# Changing a helical minibinder against GrpE, variant by variant

A lone phenylalanine stands out among the leucines and valines of this site on Protein GrpE from Phycisphaerales. It sits on a largely hydrophobic helical surface, next to a patch formed by strands. The starting design was a 66-residue minibinder with two helices.

Target sequence: MTETRNDMPTEHETAAEAARLEAEAEASAAGAETAAIIDRLQQERDDAIAARQRALADFANYQRRSRENEQRERFNGVVAVLRTLLPVLDHFEIAVSQDASRLTVEQLLGGVKMVQAELIKALETHGVQKIEARRGEEFDPYRHEAVLRQPAADVKPNHVVSCLQSGVMVGDMVLRPAKVAVAPEGE

Starting binder: SHEEISEEEQEELQELFNELIEELFDLIPDLIDAIENGELGEAIELMIEISEVIEELIEVLVEMAS

Folding the sequences together gives this model.
Amino acid sequence: MTETRNDMPTEHETAAEAARLEAEAEASAAGAETAAIIDRLQQERDDAIAARQRALADFANYQRRSRENEQRERFNGVVAVLRTLLPVLDHFEIAVSQDASRLTVEQLLGGVKMVQAELIKALETHGVQKIEARRGEEFDPYRHEAVLRQPAADVKPNHVVSCLQSGVMVGDMVLRPAKVAVAPEGE
Amino acid sequence: SHEEISEEEQEELQELFNELIEELFDLIPDLIDAIENGELGEAIELMIEISEVIEELIEVLVEMAS
Repeated sequence: MTETRNDMPTEHETAAEAARLEAEAEASAAGAETAAIIDRLQQERDDAIAARQRALADFANYQRRSRENEQRERFNGVVAVLRTLLPVLDHFEIAVSQDASRLTVEQLLGGVKMVQAELIKALETHGVQKIEARRGEEFDPYRHEAVLRQPAADVKPNHVVSCLQSGVMVGDMVLRPAKVAVAPEGE
Repeated sequence: SHEEISEEEQEELQELFNELIEELFDLIPDLIDAIENGELGEAIELMIEISEVIEELIEVLVEMAS
């Protein structure tokens, strides 16, 4: 139980202690090598996480900039509506407030036609397009409605003789086709 | 107000816009006809009506842009 054996370890006890010390040294070296591998993998993971976070931040910045551009475009759209349509309202208010007996028919018609042109141009910026059909133009069943067949020596069969009423589109949608007279096919 | 109008609200505004545009394109030729025929009272009433339609168009376009 106690150290009553000789004070000096036997050759076998010394050899066992040396083998244990070697095993501890090998385990310590393996642990250090494992720790170095773990540190390398952690650094690679941290680098990948940082790269992903930078990519996410860049994407968020692009999204924010895109939303800011959309808001600016919306504000500019509102301003364009007001700049183009408020003068039209002003011209109509002036006409309503005037004694029409002071104007000639030509002056009043000229003013109204100018306001009409301003209105059409303003509405074009908002996706509205006037559908007009010119004499001699080919009949287009998507944009035109033939409401009258009228002989015309200078117009090919199934071509427009005259535009009786303008049409209108909003975007790609025809709200109202142009009403046209077309040359009959039997000619 | 929030920046995103619901899809249902966008459709309702588009339908109203289309209706106002159709009405406007009916009223303008009527106004020209009234002036050409010397019907100045009717011309004044049509100008007022067109102004009201344009005011509604402005409101709709502002709402669609907001």

All structures and outcomes here were computed rather than measured, with each change judged from the predicted interface.

## N18D/F25I/L61H

The calculation disfavored the binder changes N18D/F25I/L61H. In the starting design, N18 lay against target L175, F25 against target I120, V128, K130 and V168, and L61 against target V81 and H126. The variant could not be placed reliably, so its contacts were unknown. Losing the ring and making the other positions more polar may have cost hydrophobic contact, but no single change could be blamed.

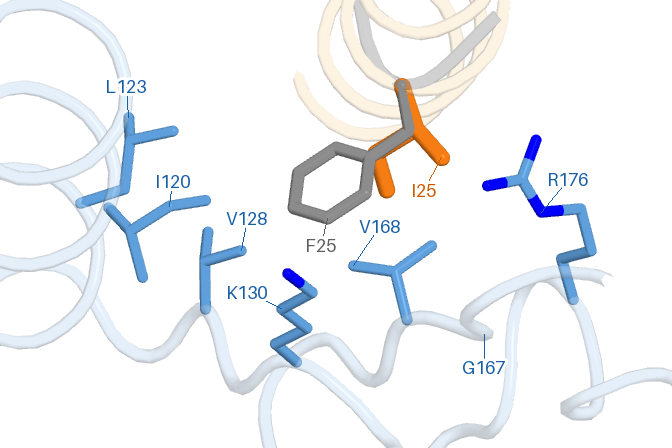
F25I near target V128, K130 and V168, with the variant laid onto the earlier pose (old side chain gray, new one orange, target residues blue). Throughout, dashed lines are the polar contacts of just the one model drawn; the text counts only contacts that most of the models share.

## S51R

S51R was expected to enhance affinity and became the current lead. The serine, on the binder's second helix, had only grazed target L89 and F92, whereas arginine rested against target L89 and E93. Its long stem probably suited the leucine while bringing a positive charge toward the glutamate.

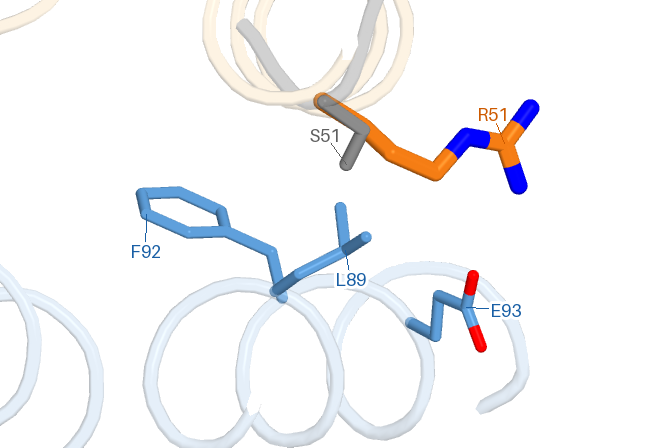
S51R beside target L89, F92 and E93.

## I28M/E36A/L40T

With I28M/E36A/L40T, the modelled interaction got much stronger, and all three changes were kept. Binder M28 retained the isoleucine's contact with target Q116 and also reached target F92. E36A reduced a contact with target L109 to a light touch, and L40T gave up a faint brush with target A100 and L108. The flexible methionine could have helped, as could removing a charge beside a leucine, but their effects were not separated.

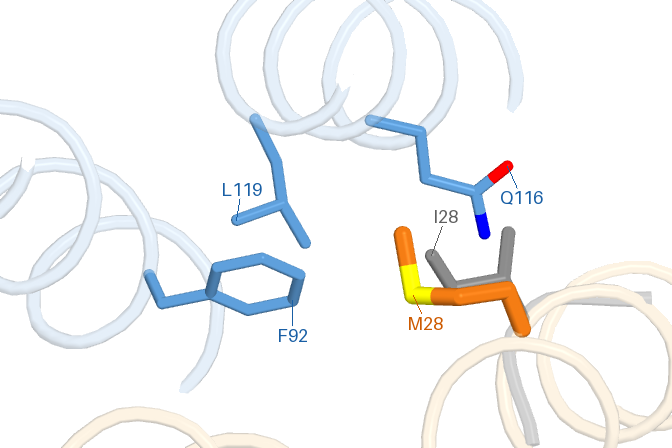
I28M with target F92, Q116 and L119.

## F25Y

F25Y was expected to reduce affinity sharply. Tyrosine still lay on target V128, K130 and V168, but the backbone hydrogen bond between this position and target R176 was gone. The added hydroxyl may have been hard to accommodate on this mostly nonpolar patch, since burying a polar group without a partner is costly.

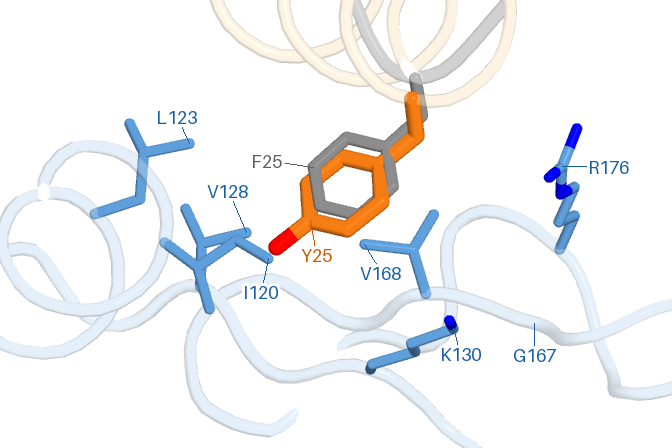
F25Y among target V128, K130, V168 and R176.

## F17I

F17I was strongly disfavored by the calculation. Binder F17 had covered V128 and V170 on the target's strands, and with isoleucine no dependable binding arrangement emerged. Hydrophobicity alone was apparently insufficient: a shorter, branched side chain probably could not span those valines as the flat ring did.

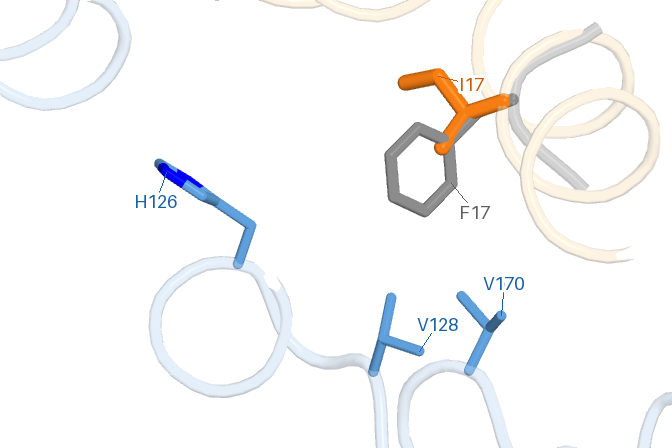
F17I near target H126, V128 and V170, with the variant overlaid on the earlier pose.

## I21P

I21P was expected to hurt badly. The isoleucine had nestled among target L123, V128, V168 and L175, and the variant's placement was uncertain. Proline lacks the backbone NH that a helix uses for hydrogen bonding, so it likely distorted the binder's first helix as well as removing a well-packed side chain.

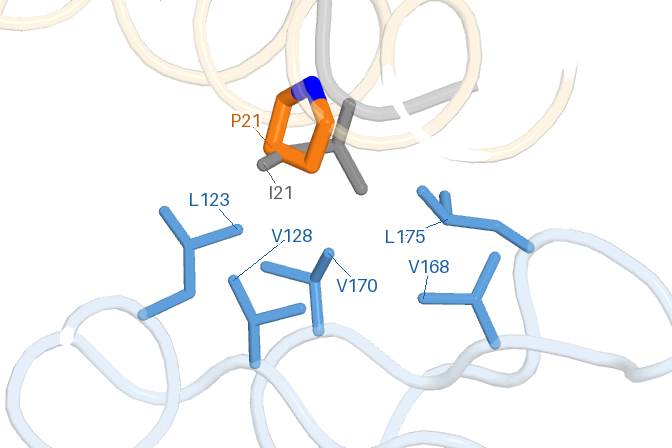
I21P superimposed on the earlier pose, near target L123, V128, V168 and L175.

## E55K

The calculation favored E55K, which joined the current lead. Binder E55 had touched target L89 while holding its negative charge close to target E93. Lysine preserved the leucine contact and presumably replaced repulsion with attraction. Later models showed it forming a salt bridge with that glutamate.

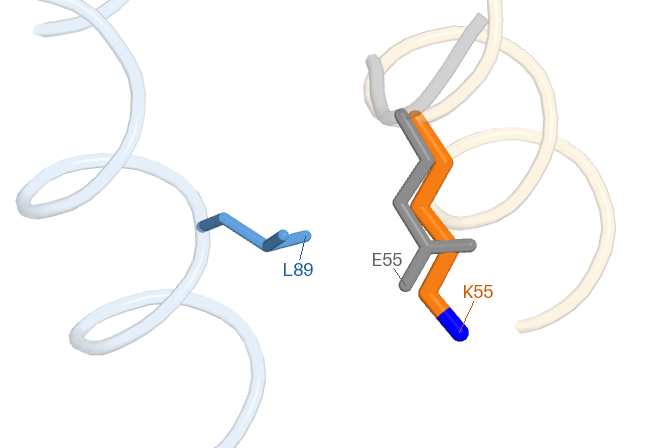
E55K against target L89.

## L31A/I35A/I58M

L31A/I35A/I58M strengthened the modelled interaction and was carried forward. Binder L31 had leaned on target F92 and V112, while A31 only skimmed target V112 and Q116. Binder A35 kept target L108 and L109 but lost V112, and binder M58 extended the contact with target L85 to L86.

Elsewhere, binder A36 settled against target L109, and binder T40 against target A100 and L108. The smaller side chains may have let the region around the binder's turn sit closer, although the methionine could also have supplied the gain.

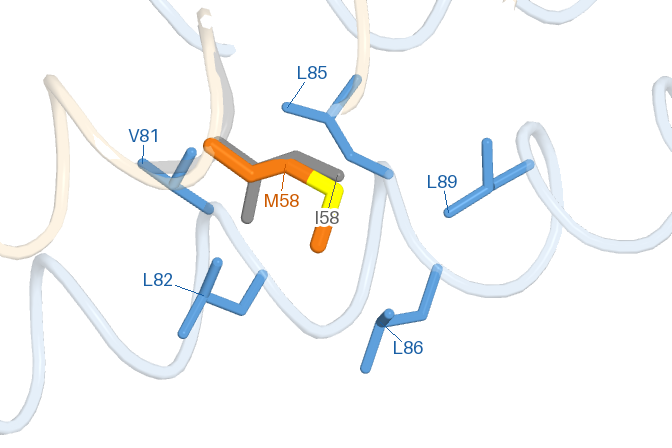
I58M near target L82, L85, L86 and L89.

## E22W/L24R/A35L

A large loss of affinity was predicted for E22W/L24R/A35L. In the current lead, E22 met target L175, L24 met target L119, and A35 met target L108 and L109. The variant gave no trustworthy pose. Placing arginine's charge against a leucine was one plausible cause, and crowding from the two other enlarged side chains was another.

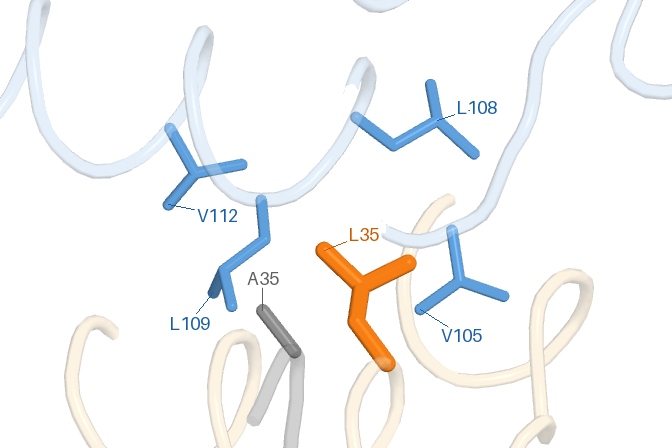
A35L with target V105, L108, L109 and V112.

## N18D

On its own, N18D weakened the modelled interaction. Aspartate contacted target L175 just as asparagine had, so the contacts did not explain the result. A charge may simply have been less welcome than a neutral amide beside that leucine.

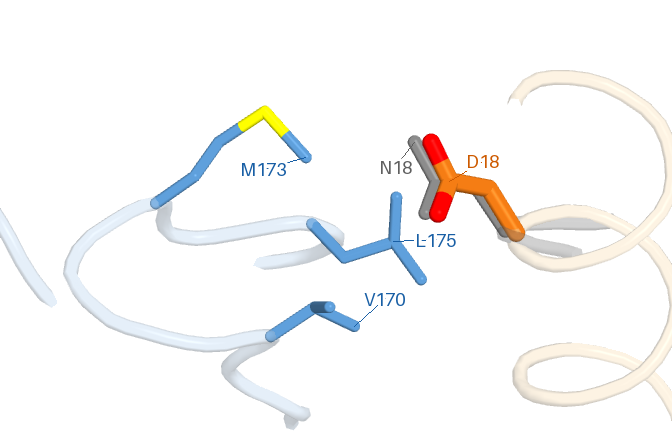
N18D beside target V170, M173 and L175.

## I32L/A35M/K55R

I32L/A35M/K55R was heavily disfavored. Binder L32 stayed on target V112, K113 and Q116 but lost L109. Binder M35 kept the alanine's partners, and binder R55 remained on target L89 without the lysine's salt bridge to target E93.

Binder A36, T40 and I44 also lost their contacts with target L109, L108 and A100, respectively, and binder E4 came near the like charge of target E70. Extra bulk at position 35 might have propped the turn away from the target, but that change was not tested alone.

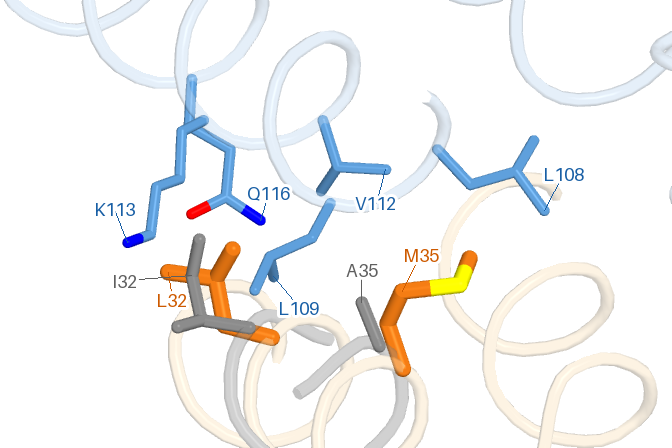
I32L and A35M facing target L108, L109, V112, K113 and Q116.

## M58R

M58R left predicted affinity essentially unchanged, and methionine stayed in the current lead. It had contacted target L85 and L86, while arginine lay along target L82, L85 and L89. Arginine's hydrocarbon stem probably stood in for methionine, with its charged tip still able to reach water.

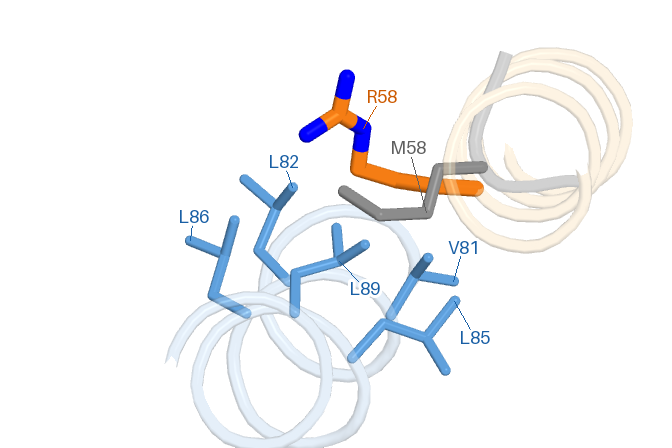
M58R among target L82, L85, L86 and L89.

## N18F/F25R/V62I

The modelled interaction became far weaker with N18F/F25R/V62I. Previously, binder N18 had touched target L175, binder F25 target V128, K130 and V168, and binder V62 target V78. No reliable complex was predicted for the variant. Trading the ring for a positive charge near target K130 and R176 was a reasonable suspect, though the other changes may have contributed.

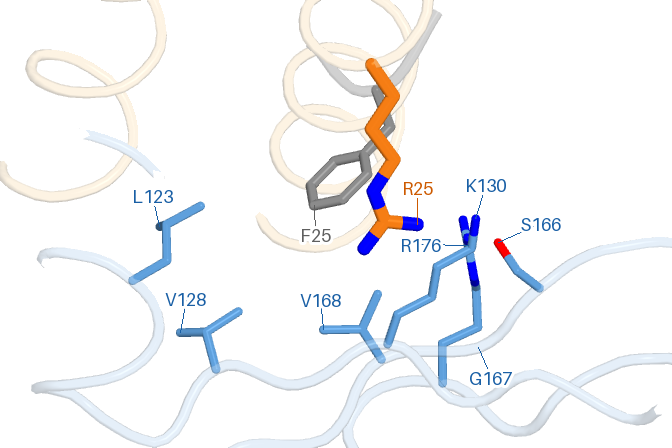
F25R near target V128, K130, V168 and R176.

## E3P

E3P was expected neither to help nor to hurt, and it was not adopted. The glutamate sat in a loop at the binder's N-terminus with no consistent target partner, and proline only brushed target R74. This position probably had little packing or helical structure to lose.

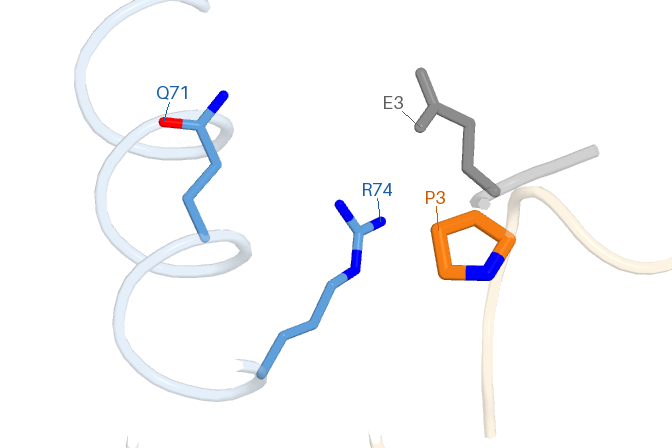
E3P near target Q71 and R74.

## I21V/F25M/I32V

I21V/F25M/I32V was expected to reduce affinity greatly. Binder V21 retained only target V128, and binder V32 only target K113. Binder M25 touched target I120 and V168 but no longer V128 or K130. Trimming these side chains together likely left the first helix underpacked, despite a new contact between binder M28 and target L119.

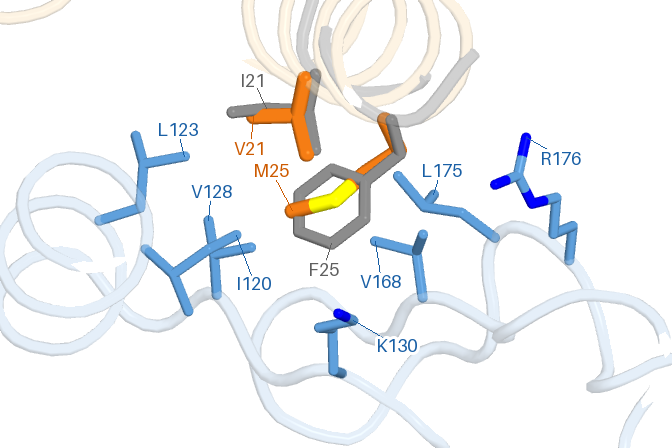
F25M and I21V with target I120, L123, V128, V168 and L175.

## The resulting design and what the target wants

The best design overall carried I28M/L31A/I35A/E36A/L40T/S51R/E55K/I58M, and the calculation favored it over the start by a wide margin, with a confidently predicted interface.

Final binder: SHEEISEEEQEELQELFNELIEELFDLMPDAIDAAANGETGEAIELMIEIREVIKELMEVLVEMAS

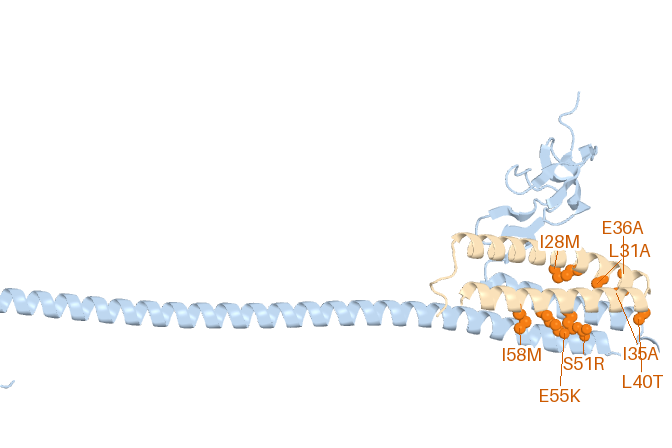
The final complex, with the target pale blue, the binder pale orange and side chains that differ from the start as orange spheres.

At the target's strands, the predictions favored binder F17, I21 and F25: two phenylalanines flanking an isoleucine, all against target V128. Even F17I and F25Y were very costly. Neutral N18 was preferred to aspartate beside target L175. Binder L24 on target L119 and binder D26, salt-bridged to target R176, also remained, though neither was changed alone.

Around target F92, the final model placed hydrophobic binder M47, I50 and I54. Next to them, the predictions favored long, positive R51 and K55, both ending up salt-bridged to target E93. Binder position 58 accepted either methionine or arginine along the target's leucines.

Toward the binder's turn, the favored combination had M28 and I32 against target Q116, with small residues at 31, 35, 36 and 40, although this evidence came only from grouped changes. The predictions argued against proline in the contacting part of the first helix, smaller or more polar side chains on the strand patch, a negative charge beside target E93 and, more tentatively, renewed bulk at binder position 35.